# Editing a minibinder against a C-type cytochrome

The target is a C-type cytochrome from Pseudomonadota, or possibly one domain of it.

Target sequence: MGNLAKGEALVTKGGPGKTIQCAFCHGADLKGLGPMPSIAGRSPSYMFRQLYDFQHGARTGEWSPLMAEVVANLDEQDLLAIVAYLASRDP

Starting binder: PIEDLFETKKGQKIMMKVLRVMIELRKVVRANGGKMSMKKYARVARRLLDKYLTKDEKKILKAKIKDEPVNSEYLRAVVLALQ

Predicted structure:
Amino acid sequence: MGNLAKGEALVTKGGPGKTIQCAFCHGADLKGLGPMPSIAGRSPSYMFRQLYDFQHGARTGEWSPLMAEVVANLDEQDLLAIVAYLASRDP
Amino acid sequence: PIEDLFETKKGQKIMMKVLRVMIELRKVVRANGGKMSMKKYARVARRLLDKYLTKDEKKILKAKIKDEPVNSEYLRAVVLALQ
């Protein structure tokens, strides 16, 4: 299974027990909704750092505890797949 | 559309509660070995929605979620629970 296919599945469908699909809060085009920032087409290294920081409690803000829970069960290969897919999206 | 809820503070509070419901659904699925029937998903989702949302908030959510693409088991369960 390719990295982009895994990323697409996680971002758009979430998978049972793994995560909640990113598109639910960030929009179907991943360009953001209200306080939920755009994540389409962003740098993979930047996005990986942001997700890692959420997982390890390094982020603050009203939505940070929920986002931390959303990404809590993702392993490194999941994060790499997600950020690759996000980078492939039109910003 | 559900996207409208993110534009107001009231709608954002509703969406925080919905996200909590979906997170708790995920925890139940993990406790059941990663598999649950859609009937069980919907039953758990209804209990969680009743726990975290008021009657008025559920009415608002139902109106906004009806056109949402049902492309995940969690979202499908929430939609069915609001019927």

All structures here, and every gain, loss or tie in binding, are computed estimates rather than measurements.

## The middle of helix 2 and its neighbors

Versus the starting design, the L19I variant was predicted to be the stronger binder. Leu19, in the binder's second helix, had rested against the target's Ile20, Cys25, Leu66 and Val70. Isoleucine kept Cys25 and Leu66 and traded the others for Trp63. The two side chains are equally large, so the earlier branch point of isoleucine probably suited this hydrophobic patch. The variant became the baseline, the best design so far, on which further edits were made.

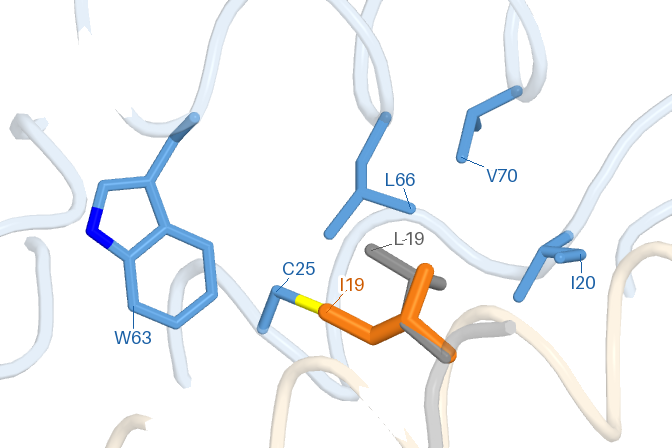
L19I beside target Ile20, Cys25, Trp63, Leu66 and Val70, with the old side chain gray, the new one orange and target residues blue. In every panel, a dashed line is a polar contact in that particular model; the description keeps to bonds found in a majority of the models.

The edits K9T and I23T together made the computed hold on the target far looser, and no reliable bound structure emerged. In the baseline, Lys9 formed a salt bridge with target Glu62, while Ile23 lay against target Ile20, Glu69 and Val70. Threonine is uncharged and partly polar, so either edit could have been responsible.

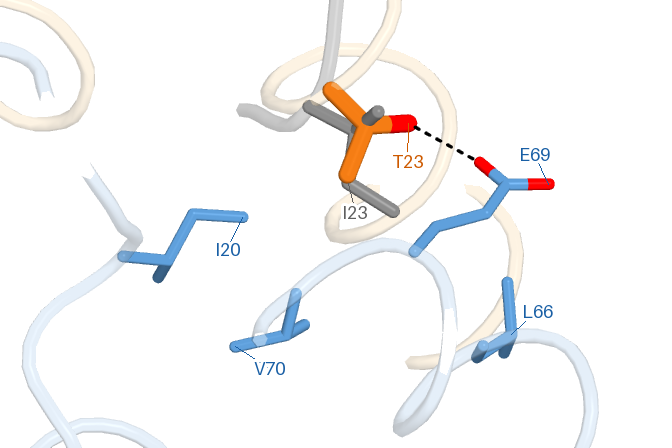
I23T with target Ile20, Leu66, Glu69 and Val70.

I23V alone yielded a predicted binder about equivalent to the baseline, which was retained. Valine touched only target Glu69, giving up Ile20 and Val70. The binder's Arg20 reached target Leu66, and its Glu24 came near the like-charged Glu69. Position 23 apparently tolerated a smaller nonpolar residue.

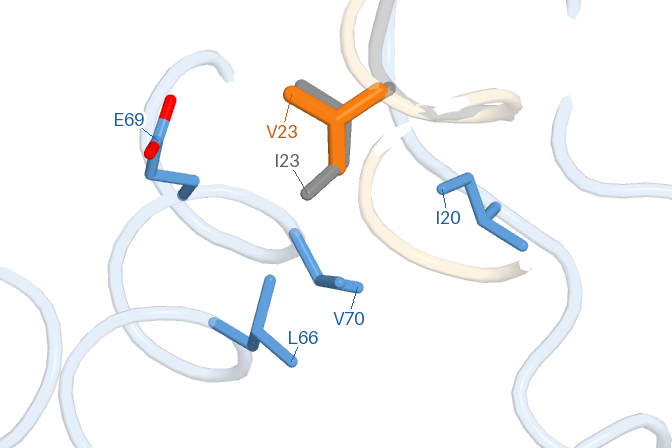
I23V with target Ile20, Leu66, Glu69 and Val70.

For F6L with I23Y, the computed outcome was strongly negative, with no dependable placement on the target. Phe6, in helix 1, had nestled among the target's Cys25, Leu33, Pro35, Met36 and Trp63. Leucine may have underfilled that site, or tyrosine may have crowded the space held by Ile23.

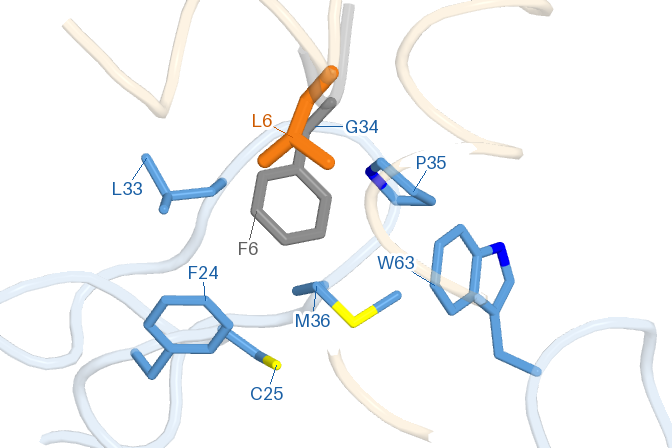
F6L, with the variant laid onto the earlier design's pose, near target Phe24, Cys25, Leu33, Pro35, Met36 and Trp63.

The next variant combined F6A and Y74D, and it was modelled as a looser binder than the baseline. Ala6 reached only target Leu33. Tyr74, in helix 5, had hydrogen-bonded to the backbone of target Gly15 and Gly17 and leaned on Ile20, whereas aspartate just grazed Thr19. The binder's Met15 also shifted from target Phe24 to Met36, and its Arg26 swapped backbone hydrogen bonds with Glu69 and Val70 for one with Thr19. With both aromatic rings removed, neither edit could be singled out.

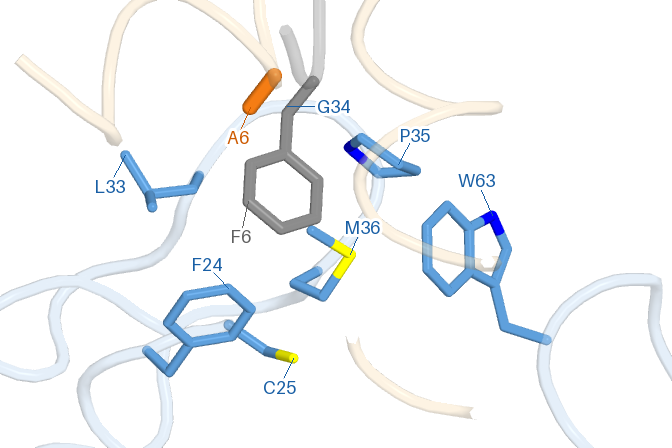
F6A with target Phe24, Cys25, Leu33, Pro35, Met36 and Trp63.

When I19F was introduced, predicted binding was greatly weakened and the complex could not be modelled with confidence. The space that isoleucine filled between target Cys25, Trp63 and Leu66 was probably too confined for a rigid ring.

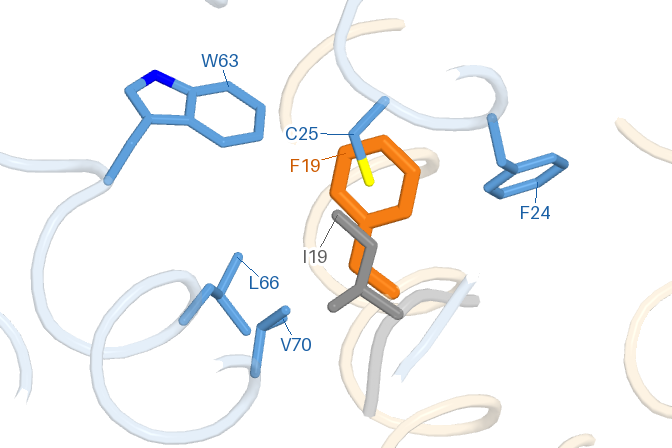
I19F with target Phe24, Cys25, Trp63, Leu66 and Val70.

The variant carrying K27E and R30I probably bound about as well as the baseline, and was not kept. Further along helix 2, Lys27 had only brushed target Glu69, and glutamate brushed Asn73 instead. Arg30 had hydrogen-bonded to the target's Gly17 backbone and touched Asn73, while isoleucine simply rested on Gly17. That hydrogen bond seemed dispensable, although a new one from binder Asn71 to the target's Thr12 backbone may have compensated.

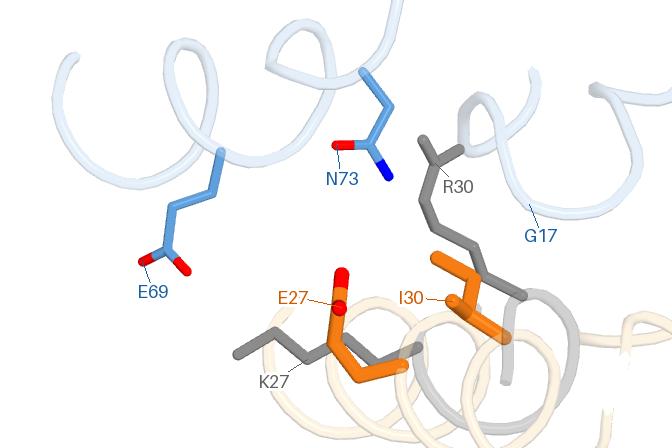
R30I and K27E with target Gly17, Glu69 and Asn73.

The edit I19M loosened the binder's predicted grip. Methionine kept target Cys25 and Leu66 and added Ile20 and Phe24, but lost Trp63, as did the binder's Phe6. Of the residues tried at position 19, only isoleucine was seen to reach Trp63, which suggests that shape mattered more than broad hydrophobic contact.

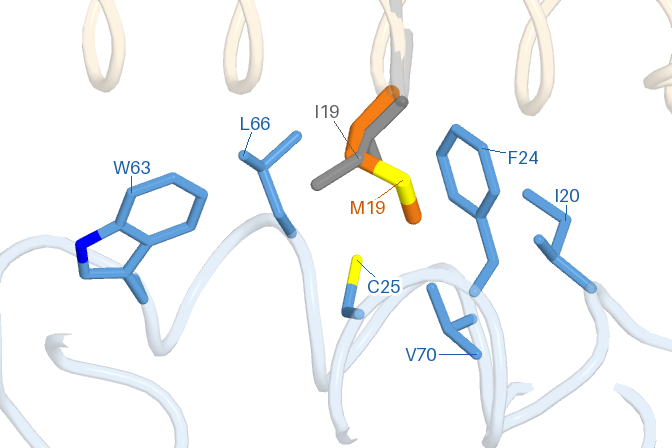
I19M with target Ile20, Phe24, Cys25, Trp63, Leu66 and Val70.

## Helix 5 and the target's Gly17 loop

Y74L and R76E, applied together, yielded a binder predicted to be tighter, and this became the baseline. Leu74 gave up the tyrosine's hydrogen bonds to the target's Gly15 and Gly17 backbone, and only skimmed Thr19 and Ile20. Position 76 had no lasting target contact as either arginine or glutamate. Binder Asn71 gained a hydrogen bond to the target's Thr12 backbone, but that had also appeared in variants that did not improve. The contacts did not explain the gain, and neither edit can be credited alone.

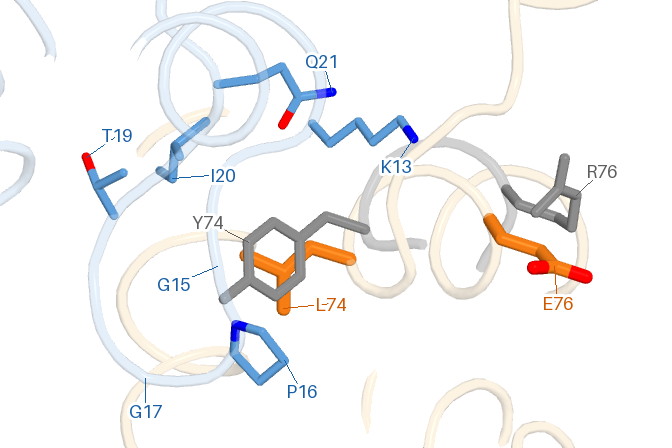
Y74L and R76E with target Lys13, Gly15, Gly17, Thr19, Ile20 and Gln21.

Computed against this baseline, I23D with R26Q was sharply negative for binding. Ile23 had lain against target Glu69 and Val70, and aspartate lost Val70 while placing a negative charge beside Glu69. Arg26 had hydrogen-bonded to the backbone of those same residues, whereas glutamine bonded to the target's Gly17 and Lys18 backbone. Binder Ile19 also lost target Trp63. Charge repulsion was a plausible cause, though the edits were not separated.

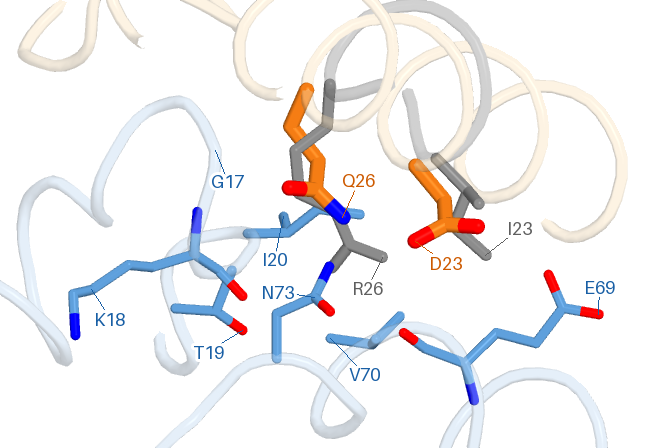
R26Q and I23D with target Gly17, Lys18, Thr19, Ile20, Glu69 and Val70.

## Around the target's Phe24 and Gln21

With I2A, the resulting binder was expected to be much looser than the baseline. Ile2, at the start of helix 1, had rested against the target's Phe24, which alanine scarcely reached. Covering that ring may be valuable, although so small a change in contact did not fully account for the drop.

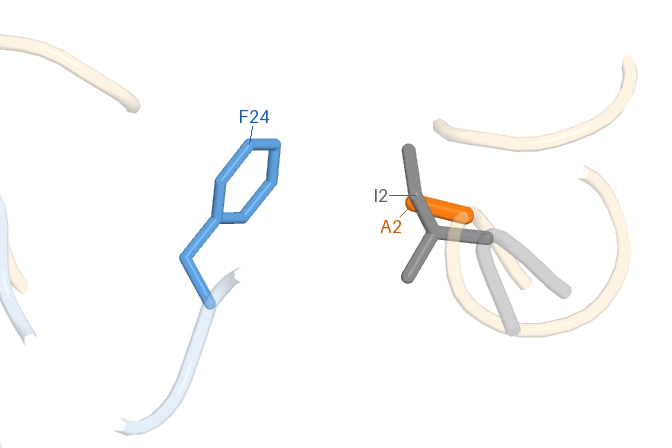
I2A with target Phe24.

When N71H was introduced into the binder's loop, predicted binding was essentially unchanged, and the baseline stood. Histidine lost the asparagine's hydrogen bond to the target's Thr12 backbone and lay only lightly against Thr12 and Lys13. That bond apparently contributed little.

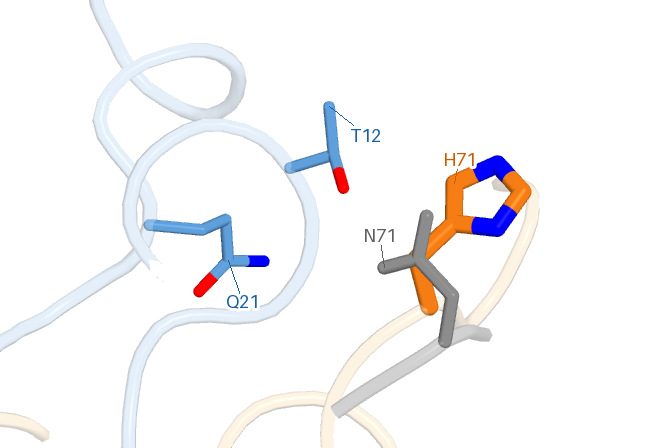
N71H with target Thr12 and Gln21.

Next door, the S72Q variant was likewise predicted to match the baseline, and was set aside. Ser72 had touched target Lys13 and hydrogen-bonded to Gln21. The longer glutamine bonded to the backbone of Lys13, Thr19 and Gln21, while binder Asn71 lost its bond to target Thr12. Extra hydrogen bonds often bring little when they merely replace bonds to water, which may have been the case here.

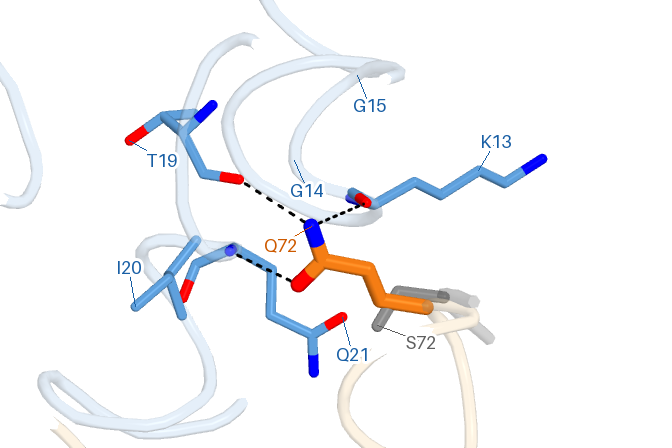
S72Q with target Lys13, Gly15, Thr19, Ile20 and Gln21.

## The target-facing side of helix 2

The edit M16V made the modelled hold far looser. Met16 had stretched across the target's Glu62, Trp63 and Leu66, and valine kept the hydrophobic pair but fell short of Glu62. Lost reach, along with valine's poorer fit to a helical backbone, may explain the penalty.

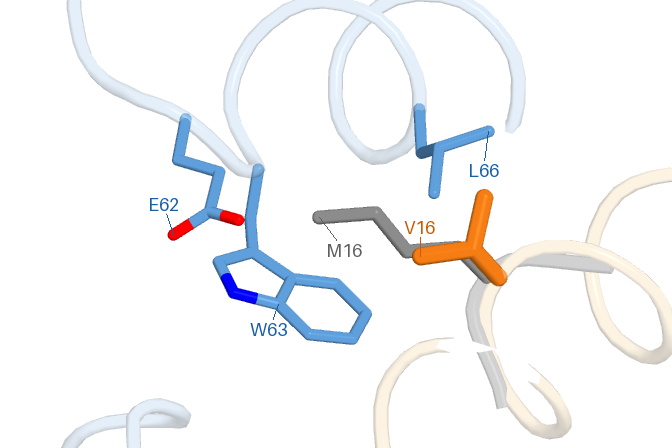
M16V with target Glu62, Trp63 and Leu66.

R26M yielded a tighter predicted binder and was carried forward as the baseline. Arg26 had touched target Gly17 and Thr19 and hydrogen-bonded to the backbone of Glu69 and Val70. Methionine dropped those bonds and lay along Gly17, Lys18 and Thr19. A long, nonpolar side chain may cover this loop without the cost of stripping water from a charge. Arginine was therefore not essential, which made Asp23 the likelier problem in the earlier I23D and R26Q variant.

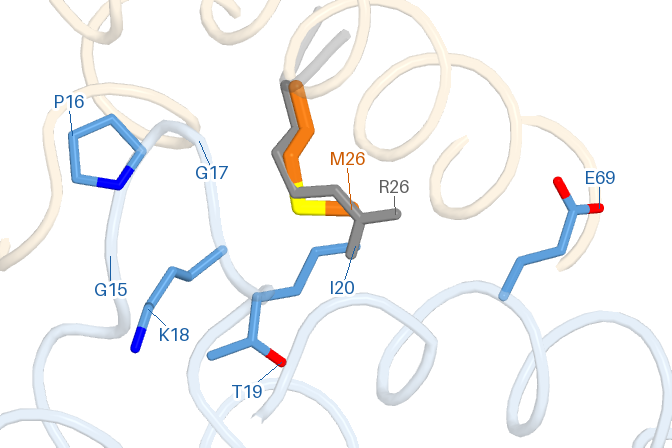
R26M with target Gly17, Lys18, Thr19, Ile20 and Glu69.

## Helix 1 and the patch around the target's Trp63

For F6E, the computed outcome was heavily negative. Phe6 had contacted target Cys25, Leu33, Met36 and Trp63, and glutamate retained only Leu33. The binder's Met15 picked up Cys25 and Trp63, evidently without making up the loss. A carboxylate was probably ill-suited to such nonpolar surroundings.

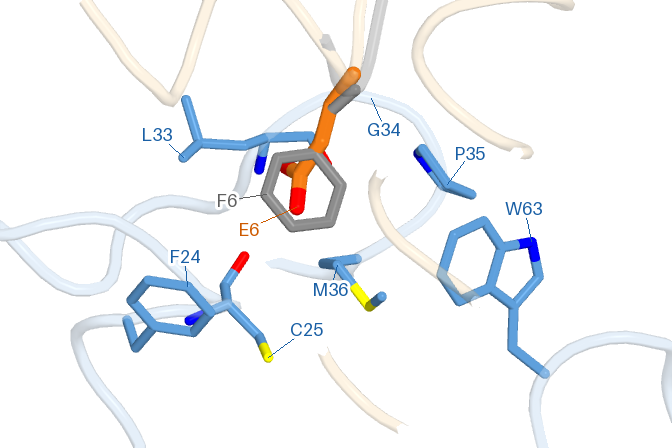
F6E with target Phe24, Cys25, Leu33, Pro35, Met36 and Trp63.

The pairing of F6Y and Q12K gave a looser modelled binder than the baseline. Tyrosine kept target Leu33 and Trp63 but exchanged Cys25 and Met36 for Gly34 and Pro35, perhaps because its hydroxyl kept the ring from seating as before. In helix 2, Gln12 had touched target Pro35 and Trp63, and lysine kept only Trp63. Either edit could have contributed.

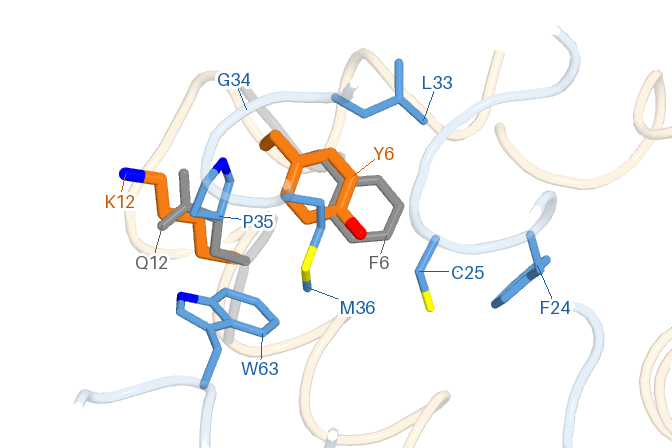
F6Y and Q12K with target Cys25, Leu33, Gly34, Pro35, Met36 and Trp63.

When F6D was introduced, predicted binding was severely weakened. Aspartate hydrogen-bonded to the target's Gly34 backbone but made none of the ring's hydrophobic contacts. As with glutamate, a charge at this site seemed a poor exchange for nonpolar bulk.

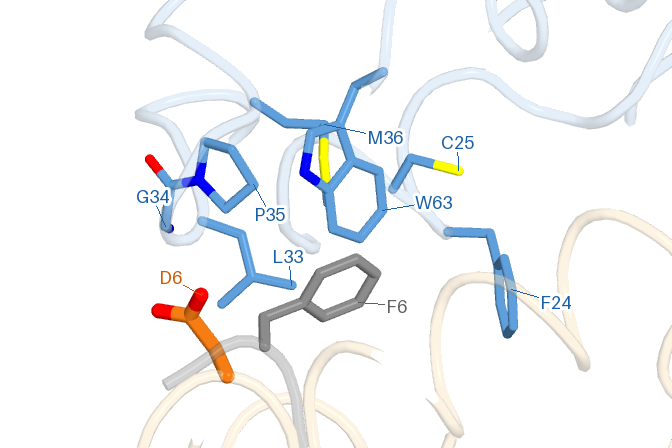
F6D with target Phe24, Cys25, Leu33, Gly34, Met36 and Trp63.

## What this target wants from a binder

The best design carried L19I, R26M, Y74L and R76E. It was predicted to bind far better than the starting design, with a confidently modelled interface.

Final binder: PIEDLFETKKGQKIMMKVIRVMIELMKVVRANGGKMSMKKYARVARRLLDKYLTKDEKKILKAKIKDEPVNSELLEAVVLALQ

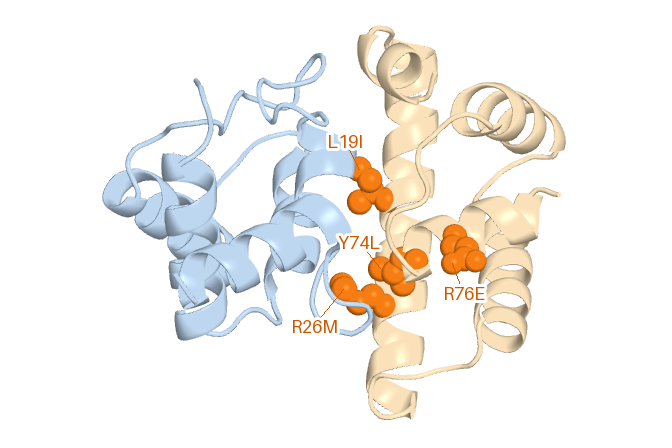
The final complex, with the target pale blue, the binder pale orange and side chains that differ from the start as orange spheres.

The predictions favored closely fitted nonpolar side chains against the target's Cys25, Leu33, Met36, Trp63 and Leu66. On the binder, that meant phenylalanine at 6, a long methionine at 16 and a compact, branched isoleucine at 19. Near the target's Phe24, which binder Met15, Val18, Met22 and Leu75 covered in the final model, isoleucine was preferred to alanine at 2. Position 23 accepted isoleucine or valine, and methionine at 26 suited the target's Gly17 to Thr19 stretch. Leu74 and Glu76 were favored only as a pair.

The predictions argued against acidic residues at binder position 6, a ring or methionine at 19, and shorter side chains at 2 or 16. Aspartate at 23, beside the target's Glu69, was also suspect. The edits tried at 27, 30, 71 and 72 made little computed difference, so side-chain fit in the hydrophobic patch appeared to count for more than added hydrogen bonds around it.